The target is a DUF7673 domain-containing protein from Comamonadaceae.

Target sequence: MTSITHRQASATDPLRALVQFFILATCQDHGGARVAARLLLGLYNGTRFPFDLNDLRGLDAENLQLALTLLQFDARPQMEVHQWLNQMYGRTDFGMRFEHMAHAWKLKGRCKKEHLDPVPRLRWDGDAEGSQA

Starting minibinder sequence: NEELERFKYYIDFLELAAEKHDSETARKLKRAIQEFRKSGLNSEEAFERFEKALDDFFKEIFKNARQ

The predicted pose of the binder on its target:
Amino acid sequence: MTSITHRQASATDPLRALVQFFILATCQDHGGARVAARLLLGLYNGTRFPFDLNDLRGLDAENLQLALTLLQFDARPQMEVHQWLNQMYGRTDFGMRFEHMAHAWKLKGRCKKEHLDPVPRLRWDGDAEGSQA
Amino acid sequence: NEELERFKYYIDFLELAAEKHDSETARKLKRAIQEFRKSGLNSEEAFERFEKALDDFFKEIFKNARQ
Repeated sequence: MTSITHRQASATDPLRALVQFFILATCQDHGGARVAARLLLGLYNGTRFPFDLNDLRGLDAENLQLALTLLQFDARPQMEVHQWLNQMYGRTDFGMRFEHMAHAWKLKGRCKKEHLDPVPRLRWDGDAEGSQA
Repeated sequence: NEELERFKYYIDFLELAAEKHDSETARKLKRAIQEFRKSGLNSEEAFERFEKALDDFFKEIFKNARQ
């Protein structure tokens, strides 16, 4: 059990890193999850959501490797991080899911509730009363 | 145990992605996930097959988009 999760963390595939960081940023509530959310939003829109590189110091070794993989991957992007997720899941709403993530973490960018379109609930999203616009 | 719950979420999230693709790599990933779950997420052999299938799946998605 523990050893299996360590093997997963050593993977360097950028799409795996993207999925893992998205899950961490949206399903966990700790400092590493906050850093993952800030990094993803910085990749998504660095002007609205600038990322402080010193935040990388708050990641454990597993999550730091994922972050470095994502940075290398997005340095010469064929498509944006939310577009990769759209393609993987056959959807068009991951940009808005990133806006919801920014709102949930209360990040500096301008992401007020009036800027949020509703998104359909997916199996892992759970029921969040009053959180959808 | 939170690590385990995150890992289960990750597996579910990957299966949802595989369901959206009609390719042999997606079908192999789905089967590998099912076998891995059947082992109780505790078989080294099932995990290695899952990892291989996942690598192949993401490589194909990446290849198709890079063109």

All structures here are predicted, and every statement about binding is inferred from them rather than measured.

## Trial 1: L41M

The binder mutation L41M is predicted to leave the complex about as stable as with the starting design, which remains the reference, the best design so far. In this loop, leucine only grazes target Ile4, and methionine grazes target Met1 and Ile4. Exchanging similar hydrophobic side chains probably matters little with so little contact.

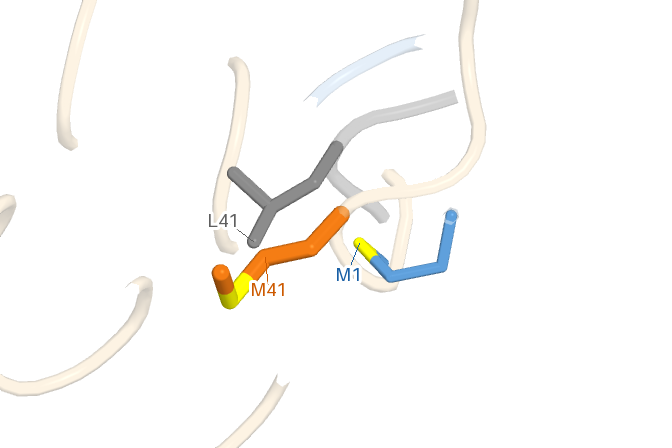
Binder mutation L41M near target Met1, with the old side chain in gray, the new one in orange and the target in blue. Throughout, dashed lines are the polar contacts of just the one model drawn; the text follows the consensus of the predictions, so the two can differ.

## Trial 2: F7L/F58L/K59E

Together, F7L/F58L/K59E are predicted to stabilize the complex greatly, and this variant becomes the reference. In helix 1, binder Phe7 lies against target Ile4 and Thr5, whereas Leu7 only brushes target Met1. In helix 3, binder Phe58 contacts target Asp13, Leu15, Arg16, Val19 and Met88, while the smaller Leu58 settles against target Thr12 and Leu15. Binder Glu59 just reaches target Thr12, where lysine has no lasting partner.

The binder also shifts: its Glu2 and Arg6 gain hydrogen bonds to target His30 and Asn63, respectively, and its Leu14 meets target Val19. Removing bulky rings may let the helices seat better, but no single mutation can take the credit.

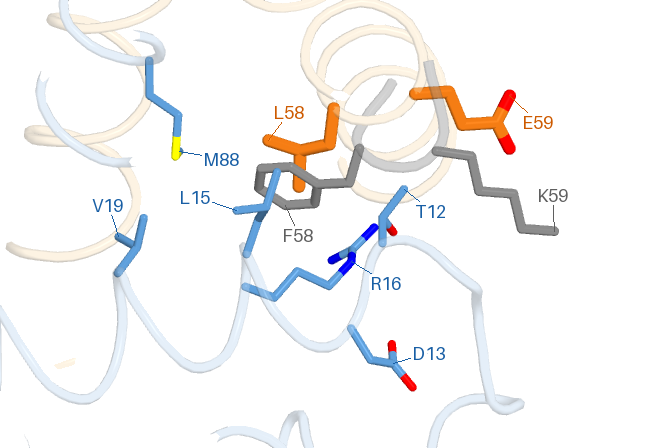
F58L/K59E with target Thr12, Asp13, Leu15, Arg16, Val19 and Met88.

## Trial 3: L41I

L41I is predicted to destabilize the complex and is not kept. The binder loop loses its faint touch on target Met1, and farther away, binder Asp12 and Leu16 lose target Trp124 and Leu122, respectively. Since methionine is tolerated here, isoleucine's branching next to the backbone may suit the loop poorly.

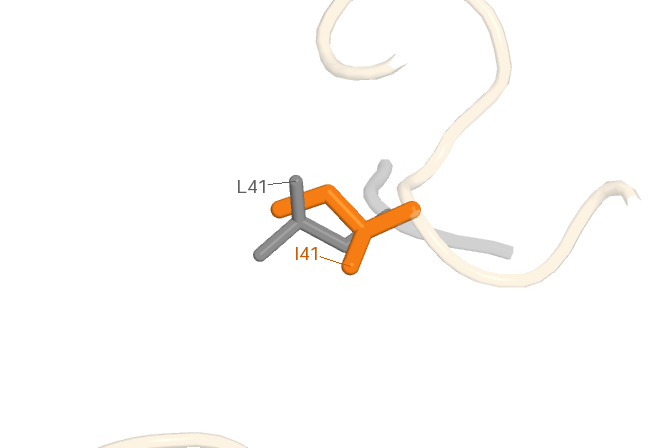
L41I, with no target residue near enough to draw.

## Trial 4: Y10Q/D55W

The pair Y10Q/D55W is predicted to destabilize the complex severely, so the reference stands. In the reference, binder Tyr10 on helix 1 covers target Val19, Gln20 and Ile23. Binder Asp55 on helix 3 forms salt bridges with target Arg7 and Arg16 and a hydrogen bond to target Thr12. The variant cannot be placed reliably, so its contacts are unknown. Losing the aromatic surface, the negative charge or both could be responsible.

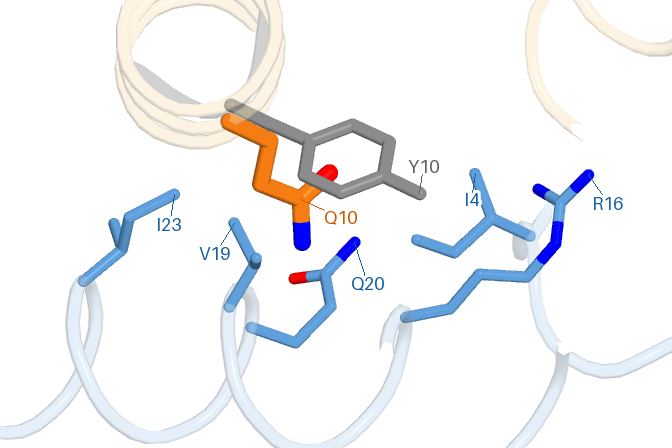
Y10Q laid onto the reference pose, with target Ile4, Arg16, Val19, Gln20 and Ile23.

## Trial 5: E3Q/A65N

Predicted stability is essentially unchanged by E3Q/A65N, and neither mutation is carried forward. Binder position 3 in helix 1 trades a glancing contact with target Ser3 for one with target Glu62. Near the end of helix 3, binder Ala65 rests on target Trp84, and asparagine also reaches target Met79 and Gln87. Touching more of the target does not necessarily improve a design.

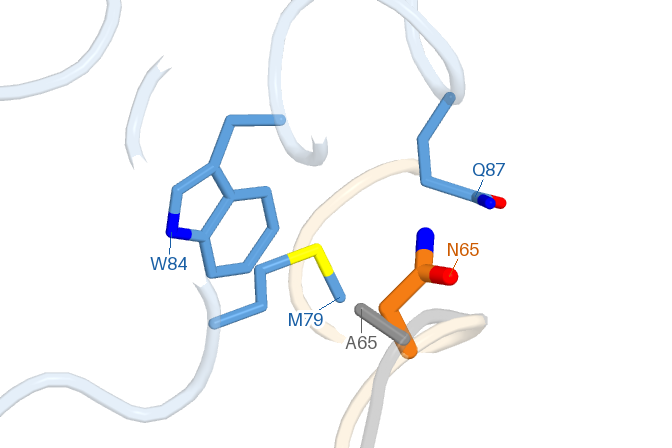
A65N beside target Met79, Trp84 and Gln87.

## Trial 6: E15L/D55E

E15L/D55E is predicted to destabilize the complex greatly and is discarded. Binder Glu15 in helix 1 has no consistent target partner in the reference, while binder Asp55 engages target Arg7, Thr12 and Arg16. Glutamate keeps the charge but adds a methylene group, which might misalign this polar network. That remains tentative, because the variant has no dependable binding geometry and E15L could also contribute.

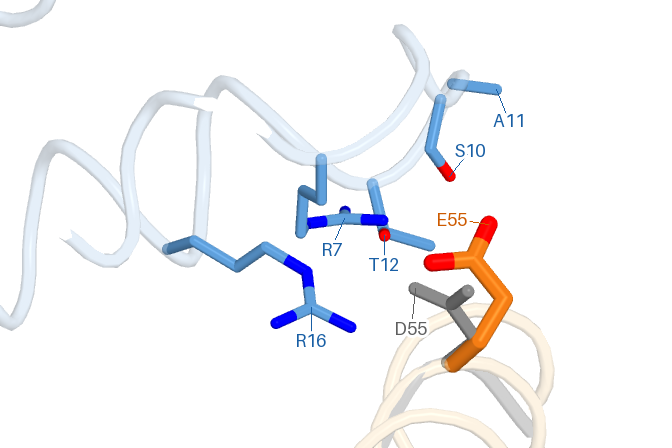
D55E laid onto the reference pose, with target Arg7, Ser10, Ala11, Thr12 and Arg16.

## Trial 7: R37L

A large destabilization of the complex is predicted for R37L, which is dropped. Neither arginine nor leucine at this helix 2 position holds a contact with the target, yet binder Asp12, Phe13 and Leu14 lose target Trp124, Leu122 and Val19, respectively. Binder Leu58 gains target Met88, and binder Ala65 gains target Met79. The effect appears indirect, and local contacts do not explain it.

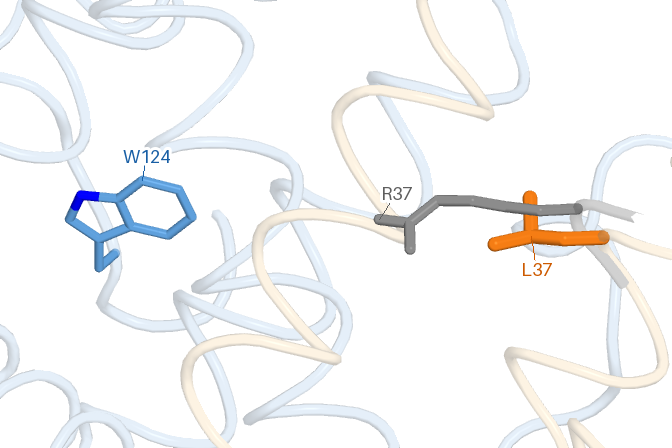
R37L shown with target Trp124.

## Trial 8: F13Q

F13Q is predicted to destabilize the complex strongly, leaving the reference in place. From helix 1, binder Phe13 nestles among target Phe22, Ile23, Tyr89 and Leu122, with a backbone hydrogen bond to that tyrosine. Glutamine retains only the contact with target Ile23. A polar amide is probably a poor substitute for a ring in this hydrophobic pocket, and added contacts along binder helix 3 do not compensate.

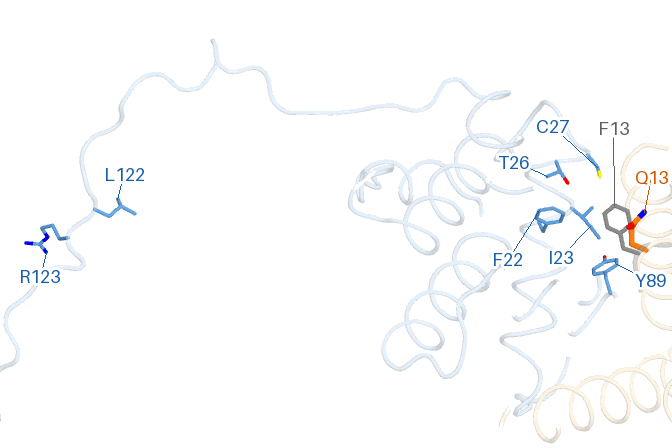
F13Q among target residues including Phe22, Ile23, Tyr89 and Leu122.

## Trial 9: E2Q/Y10Q/F36K

The combination E2Q/Y10Q/F36K is predicted to destabilize the complex severely and is rejected. In the reference, binder Glu2 hydrogen-bonds to target His30, binder Tyr10 covers target Val19, Gln20 and Ile23, and binder Phe36 in helix 2 meets target Met1. No trustworthy arrangement emerges for the variant. Sharing Y10Q with trial 4 casts suspicion on the loss of the tyrosine, although neither trial isolates it.

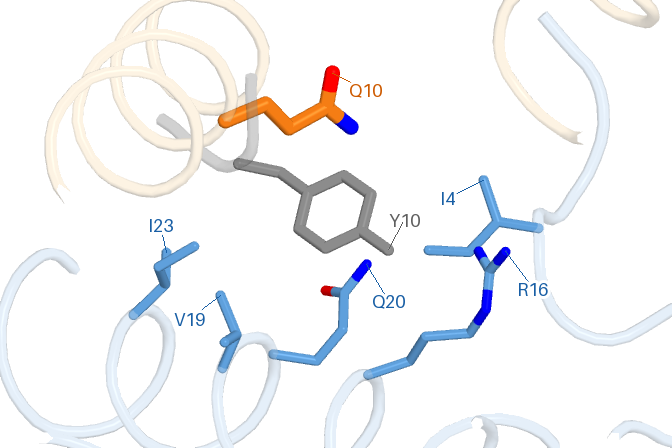
Y10Q superimposed on the reference pose, near target Ile4, Arg16, Val19, Gln20 and Ile23.

## Trial 10: F62M

F62M is predicted to stabilize the complex and enters the reference. Binder Phe62 in helix 3 contacts target Thr12, Leu15, Phe73 and Trp84, and methionine keeps all of these except Phe73. A flexible hydrophobic chain may adapt to this surface better than a rigid ring, though the contacts alone do not show why it helps.

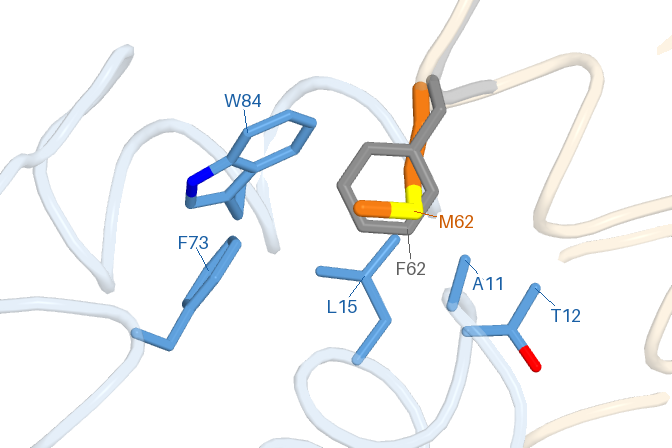
F62M with target Ala11, Thr12, Leu15, Phe73 and Trp84.

## Trial 11: L58F/E59K

Restoring two starting residues with L58F/E59K is predicted to destabilize the complex greatly, so binder Leu58 and Glu59 stay. The leucine sits against target Thr12, Leu15 and Met88, whereas phenylalanine gives up Thr12 and reaches target Asp13 and Arg16. Lysine loses the glutamate's light touch on target Thr12.

Binder Phe36 and Phe47 recover their starting contacts near the target's N-terminus, while binder Arg6 loses hydrogen bonds to target Gln20 and Asn63. This suggests that the changes at 58 and 59 matter in trial 2, without separating them.

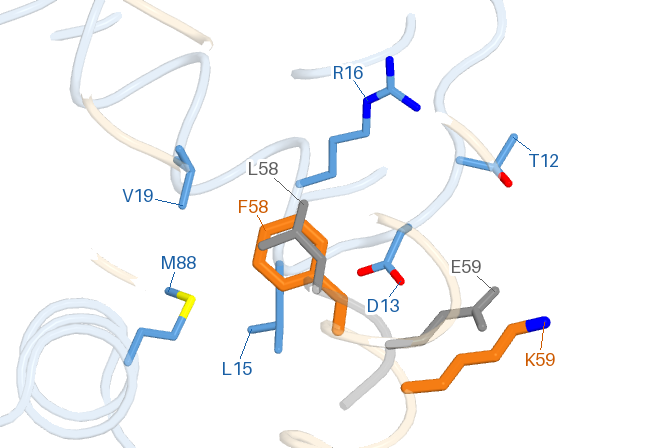
L58F/E59K with target Thr12, Asp13, Leu15, Arg16, Val19 and Met88.

## Trial 12: F13E

With F13E, the complex is predicted to be strongly destabilized, and the mutation is set aside. In the current reference, binder Phe13 contacts target Val19, Phe22, Ile23, Tyr89, Phe94 and Leu122. Glutamate touches target Ile23 and hydrogen-bonds to target Tyr89 but loses the rest. That bond probably cannot repay the lost packing and the cost of drawing a charge out of water.

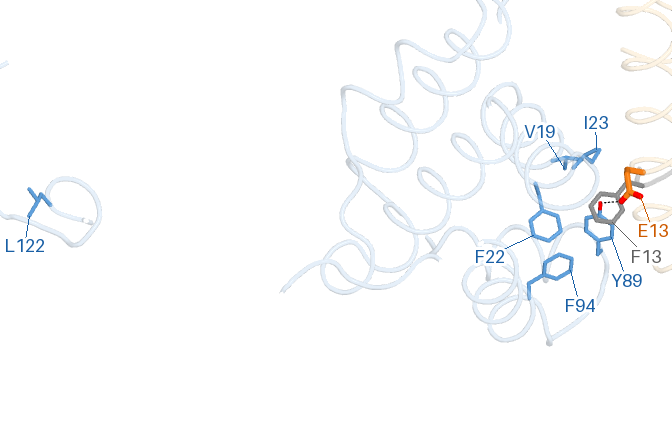
F13E amid target Val19, Phe22, Ile23, Tyr89, Phe94 and Leu122.

## Trial 13: F13S

F13S is predicted to destabilize the complex, though less than F13E, and is not adopted. Of the pocket around binder Phe13, serine contacts only target Tyr89, to which it hydrogen-bonds. Binder Glu19 also loses a salt bridge to target Arg123. The milder penalty suggests that leaving the pocket unfilled may cost less than inserting a longer polar chain such as glutamine or glutamate.

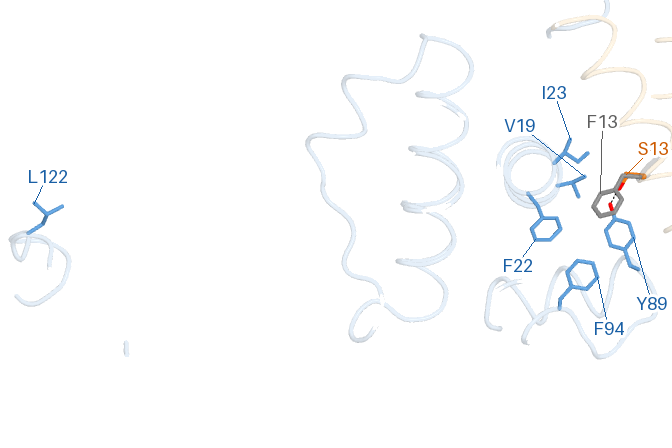
F13S with target Val19, Phe22, Ile23, Tyr89, Phe94 and Leu122.

## Trial 14: L58N

The mutation L58N is predicted to destabilize the complex greatly, and leucine is retained. Binder Asn58 keeps target Leu15 and hydrogen-bonds to target Asp13, but loses target Thr12 and Met88. Binder Asp55 now lies near the like charge of target Asp13, and binder Arg6 loses its bonds to target Gln20 and Asn63. As asparagine is roughly leucine's size, position 58 seems to need nonpolar character.

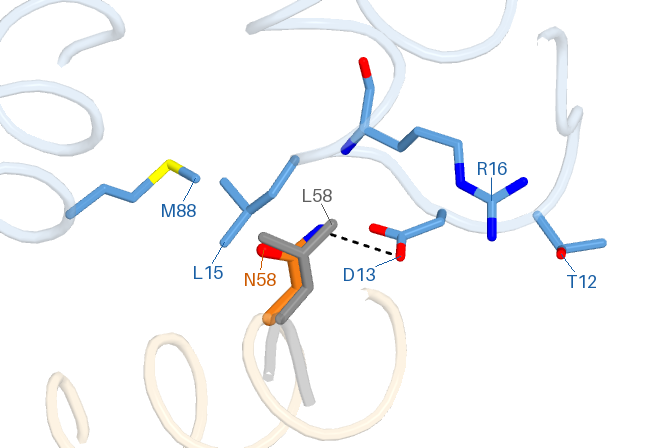
L58N beside target Thr12, Asp13, Leu15, Arg16 and Met88.

## Trial 15: F13V/K20L/R66N

For F13V/K20L/R66N, the prediction is a heavily destabilized complex, so the reference holds. Binder Val13 keeps the backbone hydrogen bond to target Tyr89 but packs only against target Ile23 and Trp124. Binder position 20 in helix 1 contacts target Tyr89 either way, and position 66 in helix 3 turns a faint contact with target Gln78 into a hydrogen bond. Valine may be too small for the pocket, although its effect is not isolated.

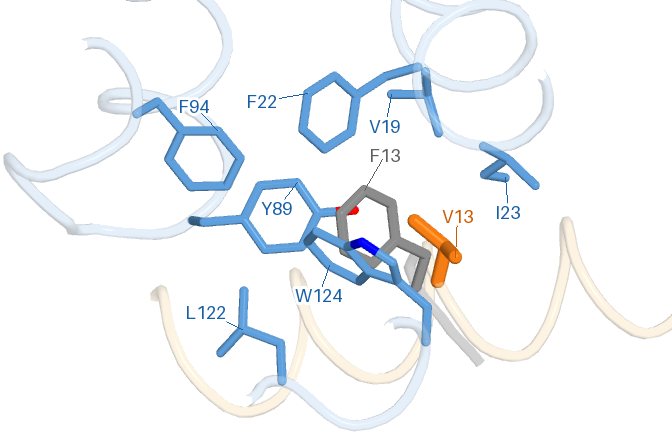
F13V among target residues including Phe22, Ile23, Tyr89 and Trp124.

## Trial 16: F13Q/E59L/R66M

F13Q/E59L/R66M is predicted to destabilize the complex severely and is not carried forward. The variant's placement is too uncertain to assign contacts. In the reference, binder Glu59 and Arg66 merely skim target Thr12 and Gln78, respectively, whereas binder Phe13 fills its pocket. F13Q alone is very damaging in trial 8, so it could account for this result.

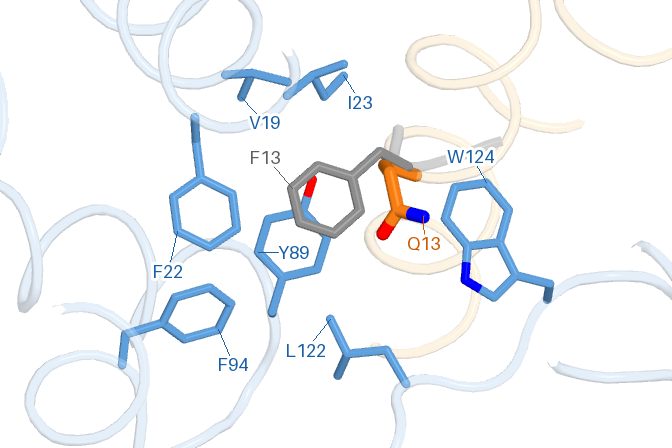
F13Q laid onto the reference pose, with target residues including Phe22, Ile23, Tyr89 and Phe94.

## Trial 17: E2K/D12H/K20F

E2K/D12H/K20F is predicted to have little effect on stability, and the reference is unchanged. In helix 1, binder position 2 loses its hydrogen bond to target His30, and position 12 loses target Trp124. Binder Phe20 keeps lysine's contact with target Tyr89 and adds target Gly90. Either these contacts contribute little, or the gains and losses cancel.

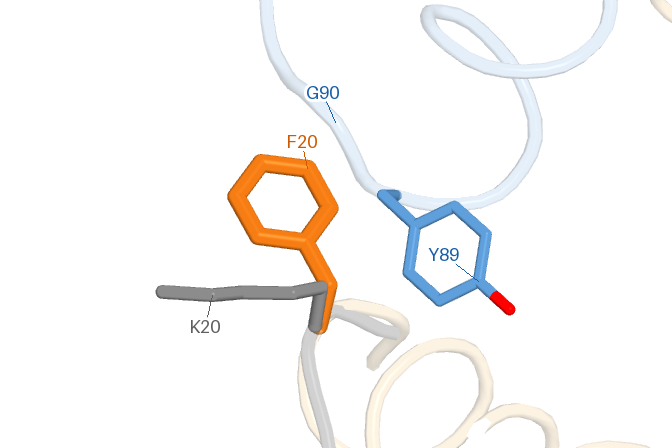
K20F next to target Tyr89 and Gly90.

## Trial 18: L16G/E51D

The pair L16G/E51D is predicted to stabilize the complex, giving a new reference. Binder Leu16 in helix 1 lies against target Tyr89 and Leu122, while glycine only grazes target Tyr89 and Arg123. In helix 3, binder Asp51 preserves glutamate's salt bridges to target Arg7 and Arg16 and the backbone hydrogen bond to the latter, and adds packing against target Arg7.

Elsewhere, binder Ala17 and Ile61 gain target Met88 and Gln87, respectively, while binder Tyr10 loses target Ile23. Shorter side chains may allow a closer approach, but the two contributions cannot be separated.

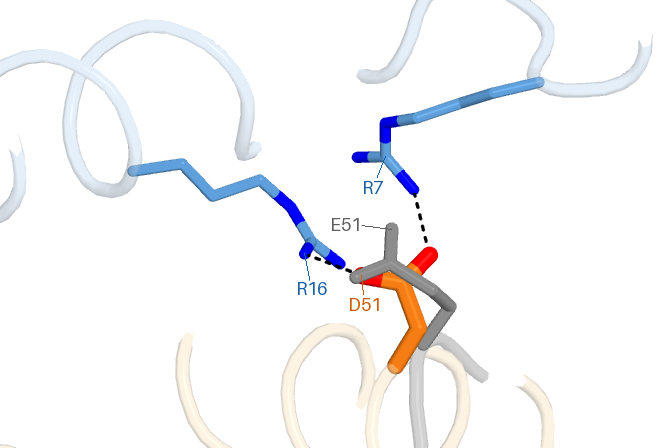
E51D with target Arg7 and Arg16.

## Trial 19: L54D

L54D is predicted to destabilize the complex greatly and is rejected. Binder Leu54 in helix 3 leans on target Arg16. Aspartate might seem a natural partner for arginine, yet it makes no lasting target contact. The binder shifts, bringing its Glu2 near the like charge of target Asp29 and parting its Arg6 from target Gln20 and Leu24. Leucine probably supplies nonpolar packing along the arginine side chain that aspartate cannot.

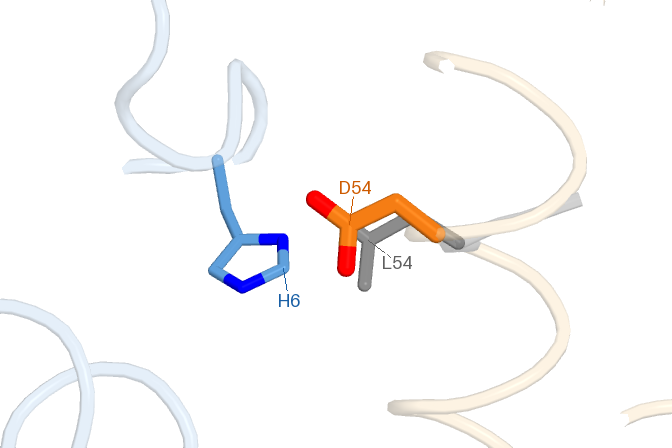
L54D near target His6, with the old binder laid onto the new pose.

## What the target favors

The best design overall comes from trial 18. It carries F7L/L16G/E51D/F58L/K59E/F62M and is predicted to form a far more stable complex than the starting design, with a confidently modelled interface.

Final sequence: NEELERLKYYIDFLEGAAEKHDSETARKLKRAIQEFRKSGLNSEEAFERFDKALDDFLEEIMKNARQ

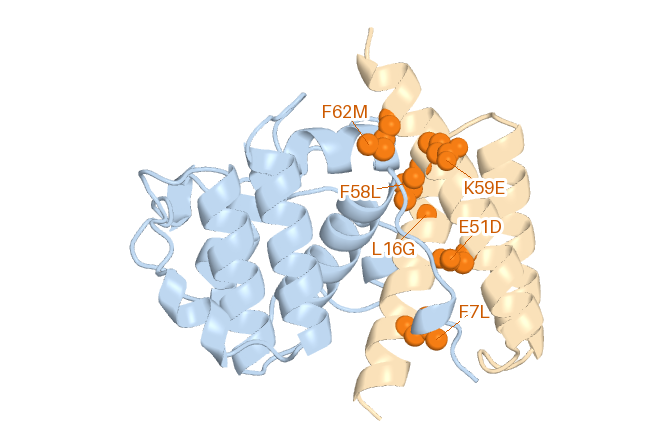
The whole final complex, with the target in pale blue, the binder in pale orange and side chains that differ from the start as orange spheres.

On binder helix 1, the predictions favor a large hydrophobic ring at position 13, where phenylalanine fits among target Val19, Phe22, Ile23, Tyr89, Phe94 and Trp124. Less direct evidence supports keeping binder Tyr10 against target Val19 and Gln20, and binder Arg6 within hydrogen-bonding reach of target Gln20 and Asn63.

On binder helix 3, they favor acidic residues at 51 and 55 facing the target's Arg7 and Arg16 region, with aspartate preferred only on the evidence of combined mutations. Beside these belong medium-sized hydrophobic side chains: binder Leu54 against target Arg16, binder Leu58 against target Thr12, Leu15 and Met88, and binder Met62 against target Leu15 and Trp84.

In the binder, the predictions argue against small or polar residues at 13, aspartate at 54, asparagine at 58 and a return to Phe58 with Lys59. They also disfavor R37L and L41I, so even positions with little or no target contact should be changed with care.